# Swap by Swap: A Minibinder on a HIT Domain-Containing Protein

The target is the HIT domain-containing protein from Candidatus Marsarchaeota group 2.

Target sequence: MKNLWAPWRMVYVESWSESPNGCFLCDAAGNPSREKLVLERNPHALAILNLYPYNPGHLLVAPVRHVDDFSLLGEEESVGLYRTLLKWIGQVKSRLKPDGLNVGVNIGVAGGAGLPQHLHIHVVPRWRGDTDFMPIVASTKVMPELLESTYQKLTQDS

Starting binder, a 66-residue minibinder: QVSEEEFDNIDPAVLFFLALRHLSDGPAFFTFPEDIKLVIRSDDRRIELRQLDDGRARLRTYDNDQ

Here is the predicted structure of the unmutated complex.
């Protein structure tokens, strides 16, 4: 019996199936919470820590509205998205102090496997030597303590 | 091919909105160099958002051509 059971995926799958448009990002934007790892929800944009991180501090910045093409965004939405993106790039740099930062998006059918048709920008911190570290973090499961610590670093005020 | 627009007193976030309309399907990578507000690169184009010395801003698009 091939069972690829992941308890933390079960929480997301059930929540995702009950959300608007069957979309994890729509659910998080509509009902933001710390348990969903929402860093910010403003009128036009959502910043959220990735539950399935490839690198520590991998976060997503997305429009609140479910669109699959940037050309569908209005000016206010695009301005809000850009400002939210810059804010959280800054928070990652100042709070996590990575050696580098990868920022990018996949547009169209080749978008992220878990979030089809809802555009999102990836912000991925990089550390020197993280390729030796990546198979341990990326391949099997997310450690709750790592996510909690990262969330606190990104959101801690004082 | 190169196309170019210059703007007076424009918010860089509005330039971002304008730049998004030039993206095609596929991956796009964002970089933030010291002398350029934002560079967006995709398979078929590169888009530069610059702040000029005189307070103007420039959106420059380089299309991939043969």
């Amino acid at each position: 019996m091939k069972n690829l059971w992941a308890p933390w995926r079960m929480v997301y799958v059930e929540s995702w199936s009950e959300s608007p448009n069957g979309c994890f990002l729509c659910d998080a934007a509509g009902n933001p919470s710390r348990e969903k790892l929402v860093l910010e929800r403003n009128p036009h944009a959502l910043a959220i820590l990735n539950l399935y991180p490839y690198n520590p501090g991998h976060l997503l910045v997305a429009p609140v509205r479910h669109v699959d093409d940037f050309s569908l965004l209005g000016e206010e939405e695009s301005v809000g998205l850009y400002r939210t993106l810059l804010k959280w790039i800054g928070q990652v740099k100042s709070r996590l102090k990575p050696d580098g930062l990868n920022v990018g998006v996949n547009i169209g059918v080749a978008g992220g496997a878990g979030l089809p048709q809802h555009l999102h920008i990836h912000v991925v911190p990089r550390w020197r030597g993280d390729t030796d570290f990546m198979p341990i973090v990326a391949s099997t499961k997310v450690m709750p303590e790592l996510l909690e610590s990262t969330y606190q670093k990104l959101t801690q005020d004082s | 091919q190169v196309s170019e627009e210059e703007f007076d007193n424009i918010d860089p976030a509005v330039l971002f909105f304008l730049a998004l309309r030039h993206l095609s399907d596929g991956p796009a990578f964002f970089t933030f160099p010291e002398d350029i507000k934002l560079v967006i690169r995709s398979d078929d184009r590169r888009i530069e958002l610059r702040q000029l010395d005189d307070g103007r801003a420039r959106l420059r698009t380089y299309d991939n051509d043969q």

Every structure and every outcome below is a computed estimate, and only experiments could confirm any of it.

## Round 1: R21E/F32I

R21E on the binder's first helix and F32I in a loop go in together, and the modelled interface deteriorates greatly. The running best stays the starting design. Before the swaps, F32 sits against the target's L86, I89 and V103, while R21 only grazes the target's S71 and L73. Afterwards the model cannot place the binder with confidence, so there are no new contacts to read. One plausible reason is that isoleucine, smaller than phenylalanine and not aromatic, fills that greasy site less well, but the pair leaves the blame unsettled.

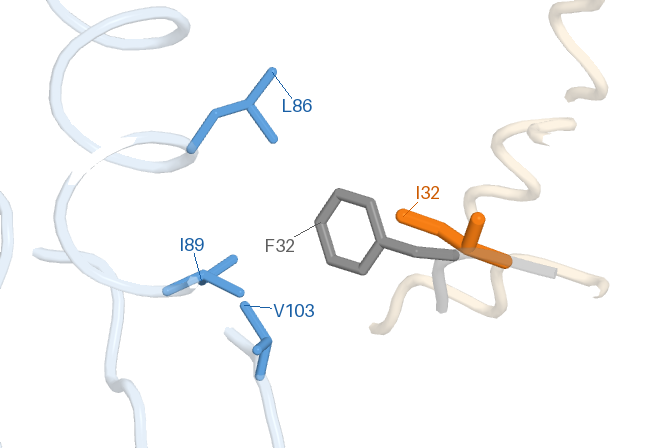
Close-up of F32I, laid onto the earlier design's pose, with the old side chain in gray, the new one in orange and the target's L86, I89 and V103 in blue. Throughout, dashed lines are the polar contacts of just the one model drawn; a bond that most other predictions lack is treated as absent in the text.

## Round 2: G26Y/F30V

This round pairs G26Y, in a binder loop, with F30V, on the second strand. The modelled interface deteriorates greatly, and the starting design is kept. In it, G26 makes a backbone-to-backbone hydrogen bond with the target's I107. F30 makes another with V103, and its ring rests on L85, V103, V105 and I121. With both swaps in, the predicted placement is no longer trustworthy. Valine offers much less nonpolar surface than phenylalanine, which may matter here, though G26Y could be just as responsible.

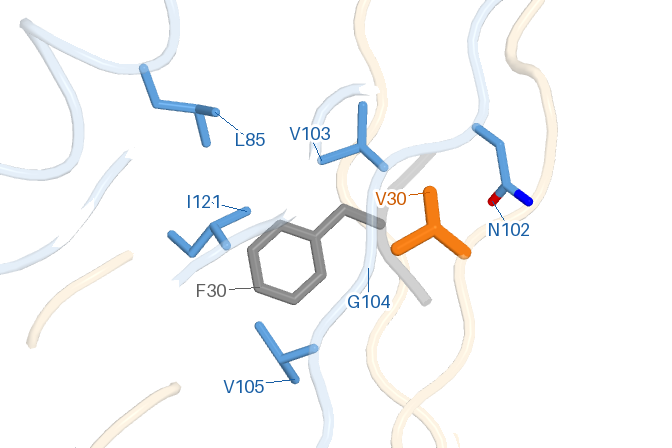
Close-up of F30V with the target's L85, N102, V103, G104, V105 and I121.

## Round 3: G26A/A28T

G26A and A28T change two nearby binder positions, one in the loop and one on the second strand. Again the modelled interface is greatly worse, and neither swap is kept. Both original residues hold the target through their backbones, G26 at I107 and A28 at V105. The variant has no reliable pose, so whether those bonds survive is unknown. Threonine does bring a polar group close to nonpolar target residues, a possible cost that this pairing cannot isolate.

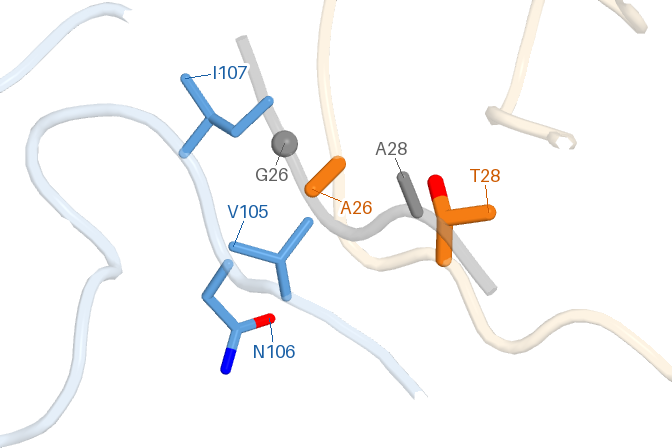
Close-up of G26A and A28T, laid onto the earlier design's pose, with the target's V105, N106 and I107.

## Round 4: A13I/L20I

On the binder's first helix, A13I and L20I are made together. The result is a great deterioration of the modelled interface, and the starting design remains the running best. A13 normally lies against the target's V79 and Y82, and L20 against F70. Neither contact can be followed into the variant, whose placement is uncertain. L20I keeps the side chain nonpolar and the same size, whereas A13I adds bulk, so crowding at position 13 is a reasonable suspicion, not a finding.

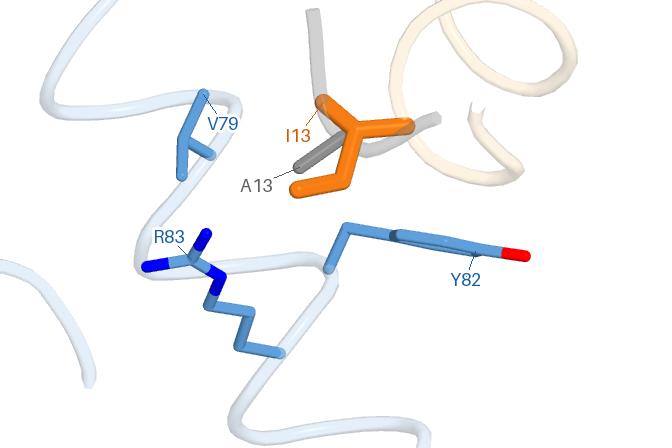
Close-up of A13I with the target's V79, Y82 and R83.

## Round 5: P12G/A28N

P12G, on the first helix, joins A28N, on the second strand. The modelled interface deteriorates greatly once more, and both swaps are dropped. P12 starts with only a glancing touch on the target's Y82, while A28 has its backbone bond to V105. The model finds no dependable pose for the pair. Asparagine is polar and the target is largely nonpolar around position 28, which may count against it, but P12G changes at the same time.

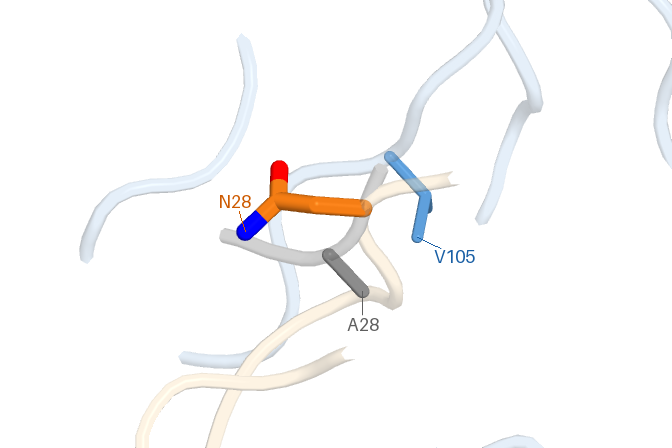
Close-up of A28N, laid onto the earlier design's pose, with the target's V105.

## Round 6: D11Y/D25L

Two loop aspartates of the binder are replaced, by D11Y and D25L. The modelled interface deteriorates greatly, so both aspartates stay. D11 forms a salt bridge with the target's R83, and D25 lightly touches I107 and G108. The new pose is too uncertain to interpret, but one loss is sure: tyrosine lacks the negative charge that pairs with R83. That is a likely contributor, with D25L's share unknown.

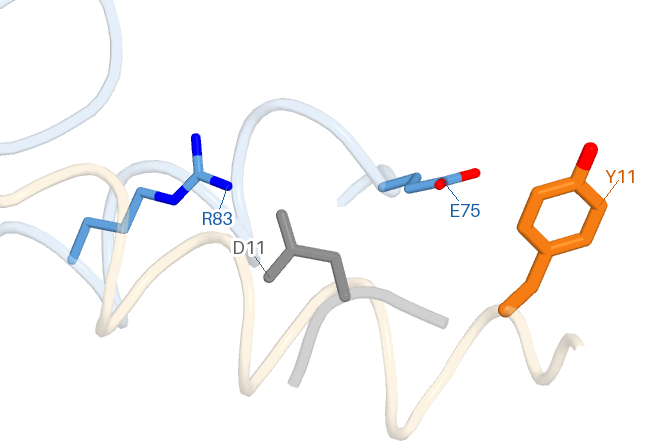
Close-up of D11Y, laid onto the earlier design's pose, with the target's E75 and R83.

## Round 7: F16H/F32N

F16H on the first helix and F32N in the loop each replace a phenylalanine with something more polar. The modelled interface is greatly worse, and the starting design carries on. F16 rests on the target's Y82, and F32 on L86, I89 and V103. No confident placement comes back for the variant. Polar side chains probably suit these mostly nonpolar surroundings poorly, though the round cannot say which swap costs more.

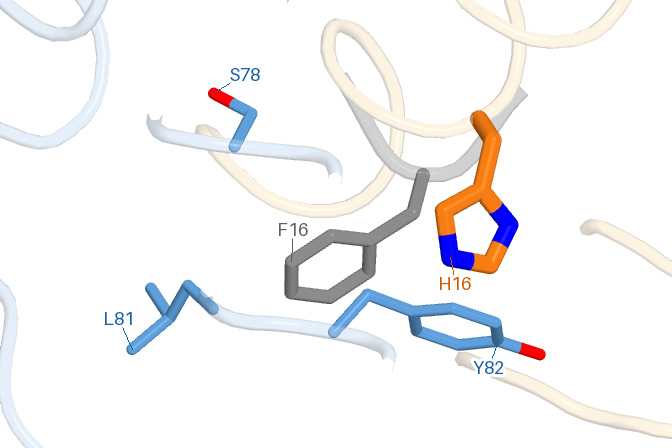
Close-up of F16H, laid onto the earlier design's pose, with the target's S78, L81 and Y82.

## Round 8: A13L

A13L is made alone, on the binder's first helix. The modelled interface deteriorates greatly, and alanine is retained. This time there is no partner to share the blame. A13 sits against the target's V79 and Y82, and with leucine there the model loses its confident pose. Since leucine is also nonpolar, its larger size is the likelier problem, which fits the earlier round containing A13I.

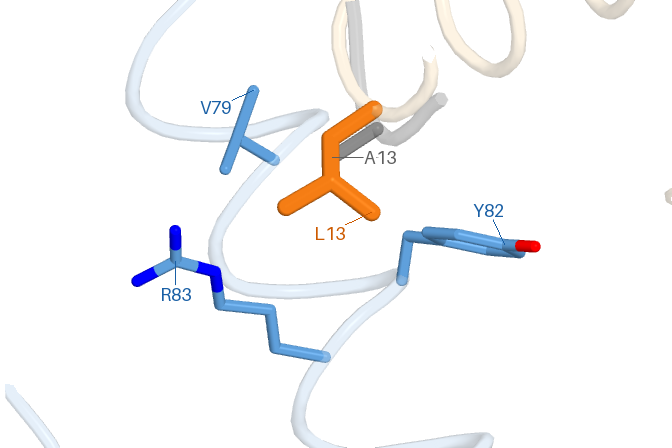
Close-up of A13L with the target's V79, Y82 and R83.

## Round 9: F16Y/F17L

Neighbors on the first helix change together through F16Y and F17L. The modelled interface deteriorates, less severely than in the rounds before, and neither swap is kept. Here the pose is still readable. Y16 stays against the target's Y82, as F16 does. L17 keeps only S78, where F17 also reaches G74 and E75. Leucine's smaller, non-aromatic side chain may explain the lost contacts, although a cost from F16Y is not excluded.

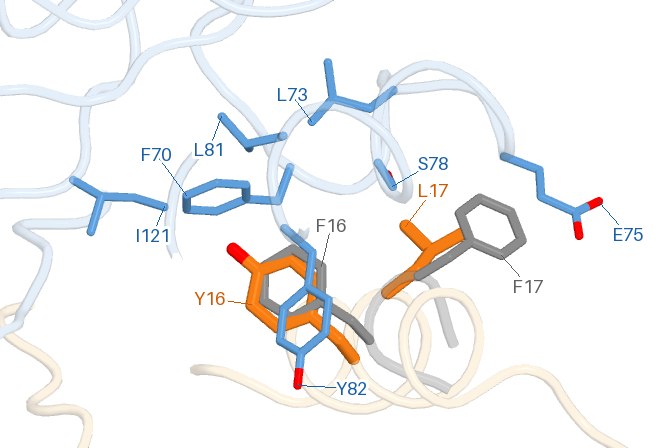
Close-up of F16Y and F17L with the target's F70, L73, E75, S78, L81, Y82 and I121.

## Round 10: A13F/F16Y

A13F comes with a second trial of F16Y, both on the first helix. The modelled interface deteriorates greatly, and the starting design is still the running best. A13 had been lying on the target's V79 and Y82, and F16 on Y82, but the variant has no pose firm enough to compare. Phenylalanine is far bulkier than alanine, and A13L alone already does badly, so position 13 is the stronger suspect.

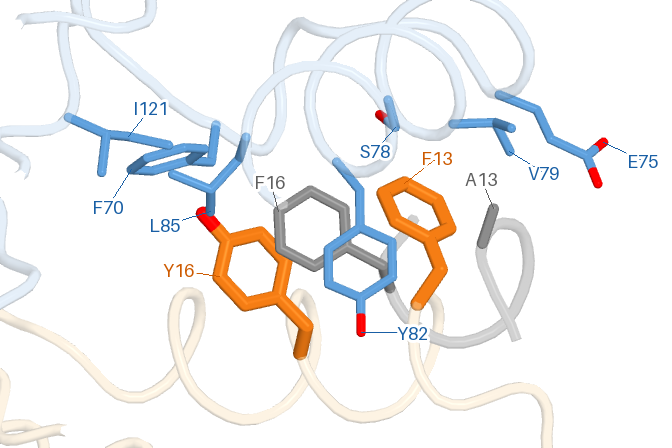
Close-up of A13F and F16Y with the target's F70, E75, S78, V79, Y82, L85 and I121.

## Round 11: D25Y/A28K

D25Y in the loop and A28K on the second strand are tested together. The modelled interface deteriorates, and both are set aside, even though contacts increase. Y25 now rests on the target's I107 and G108. K28 keeps the backbone bond to V105 and adds side-chain contact with V105 and I107, while the binder's P27 and F29 reach W5. The contacts therefore don't explain the result. A charged lysine beside nonpolar residues is one possible cost.

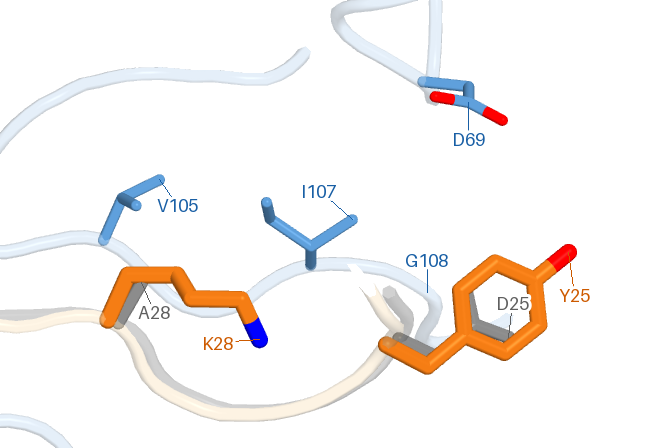
Close-up of D25Y and A28K with the target's D69, V105, I107 and G108.

## Round 12: V14H

V14H is a single swap on the first helix. The modelled interface improves, and H14 becomes part of the running best. V14 touches the target's E75 through simple packing. H14 keeps that contact and adds a hydrogen bond to E75. Histidine is polar and can make such a bond with a negatively charged glutamate, which valine's side chain cannot, so this is a sensible reading of the gain.

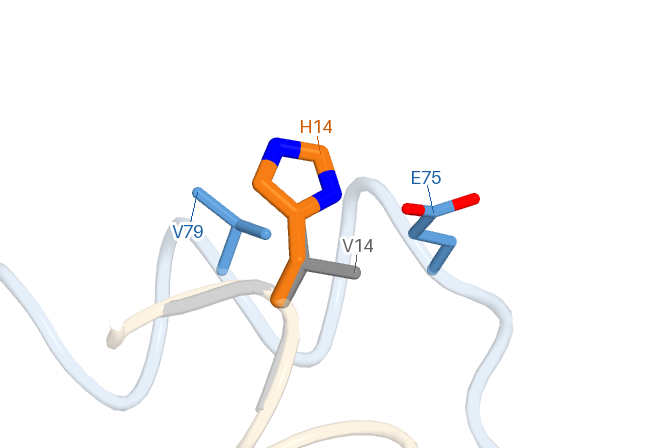
Close-up of V14H with the target's E75 and V79.

## Round 13: F29L

F29L, on the second strand, is tried alone against the design carrying H14. The modelled interface holds about level, so F29 stays. Its ring only skims the target's V103 and G104, whereas L29 settles against W5 and W8. The new contacts bring no clear predicted benefit, and nothing in them says why. Both side chains are nonpolar, and this position appears to tolerate either.

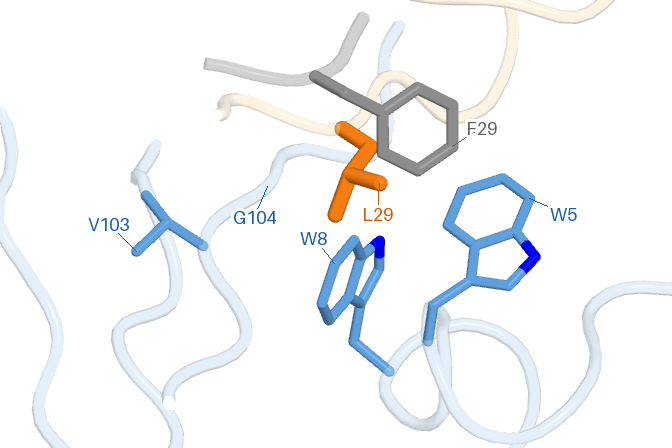
Close-up of F29L with the target's W5, W8, V103 and G104.

## Round 14: S24K/G26Y

S24K and G26Y both fall in the loop before the second strand. The modelled interface deteriorates, and the running best still differs from the start only by V14H. S24's slight touch on the target's I107 disappears with lysine. Y26 gains contact with F70, V105 and I107, but the backbone hydrogen bond to I107 is gone, as is the binder's L23 contact with that residue. Those losses may outweigh the added aromatic contact.

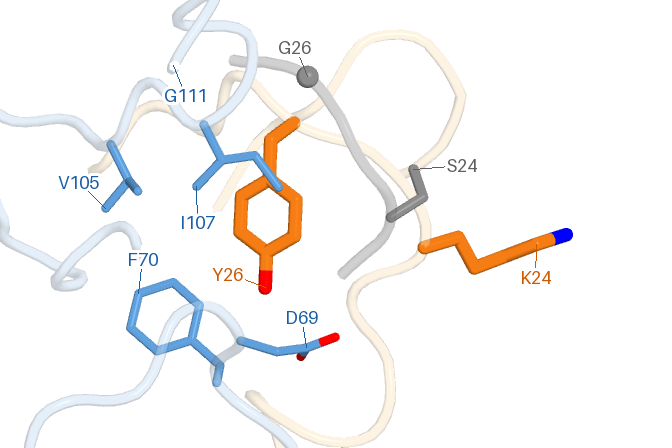
Close-up of S24K and G26Y with the target's D69, F70, V105, I107 and G111.

## Round 15: F17Y/A28V

F17Y on the first helix is paired with A28V on the second strand. The modelled interface improves, and both swaps join H14 in the running best. Y17 covers the same target residues as F17: G74, E75 and S78. V28 retains the backbone bond to V105 and adds side-chain contact with V105 and I107. A nonpolar valine suits that nonpolar pair, a likely source of the gain, but F17Y's part is not separated.

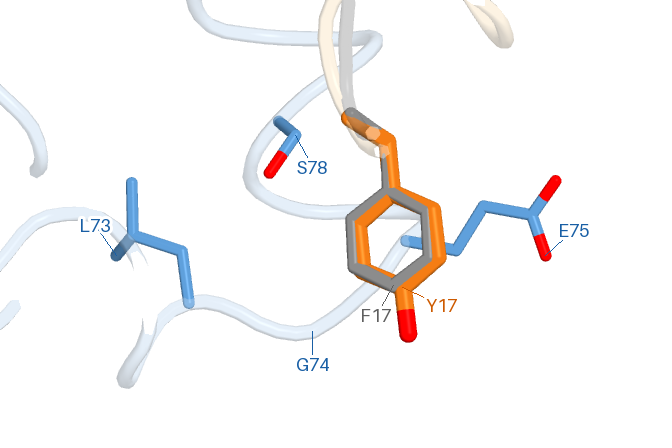
Close-up of F17Y with the target's L73, G74, E75 and S78.

## Round 16: P12M/I36G

P12M opens the first helix, while I36G lies in a loop away from the target. The modelled interface improves, and both swaps are carried forward. M12 packs on the target's Y82, which P12 only brushes; position 36 has no steady target contact before or after. There are losses too: H14's hydrogen bond to E75, and F16's contacts with S78 and L81. Methionine's longer nonpolar side chain may help at Y82, though I36G could act in ways the contacts don't show.

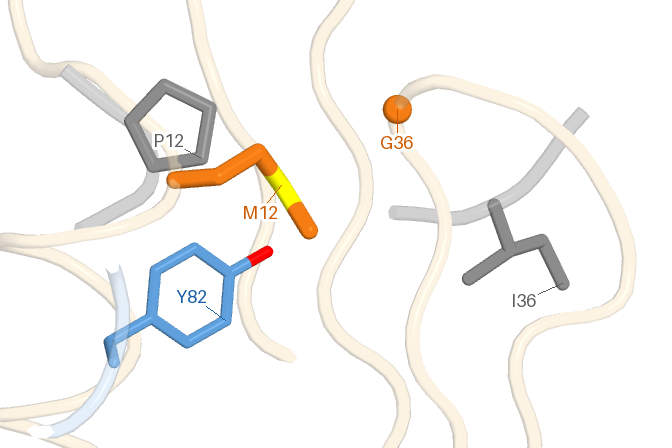
Close-up of P12M and I36G with the target's Y82.

## The best design

The overall best carries P12M, V14H, F17Y, A28V and I36G, and its modelled interface is greatly improved over the start.

Final binder sequence: QVSEEEFDNIDMAHLFYLALRHLSDGPVFFTFPEDGKLVIRSDDRRIELRQLDDGRARLRTYDNDQ

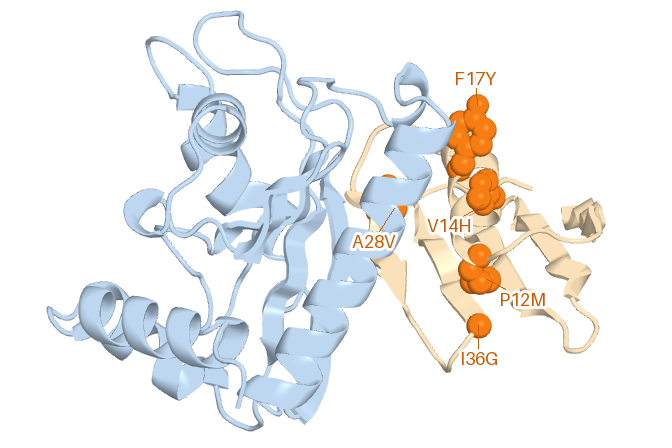
The whole final complex, with the target in pale blue, the binder in pale orange and the side chains that differ from the start as orange spheres.

## What this target wants from a binder

On the first helix, the predictions favor a small residue at position 13, beside the target's V79, Y82 and R83. Leucine fails there alone, and isoleucine and phenylalanine fail in pairs. Position 14 favors histidine near E75; the hydrogen bond seen when it arrives is absent from the final model, where packing on E75 and V79 remains. Position 17 appears to want an aromatic ring against G74, E75 and S78, and position 12 a longer nonpolar side chain on Y82, but both lessons come from paired swaps.

On the second strand, position 28 seems to favor a modest nonpolar side chain next to V105 and I107. Valine does well, while threonine, asparagine and lysine all appear in losing pairs. Phenylalanines at 16, 30 and 32 meet a largely nonpolar surface, and every pair that alters one of them does worse, so keeping them is the cautious choice. Position 29 is more forgiving.

In the loops, the predictions favor keeping D11, whose negative charge meets R83, and G26, whose backbone bonds to I107. Neither is tested alone. The things to avoid are bulk at 13, polar or charged side chains at 28, and trading backbone bonds for extra surface. More contact does not always mean a better predicted interface.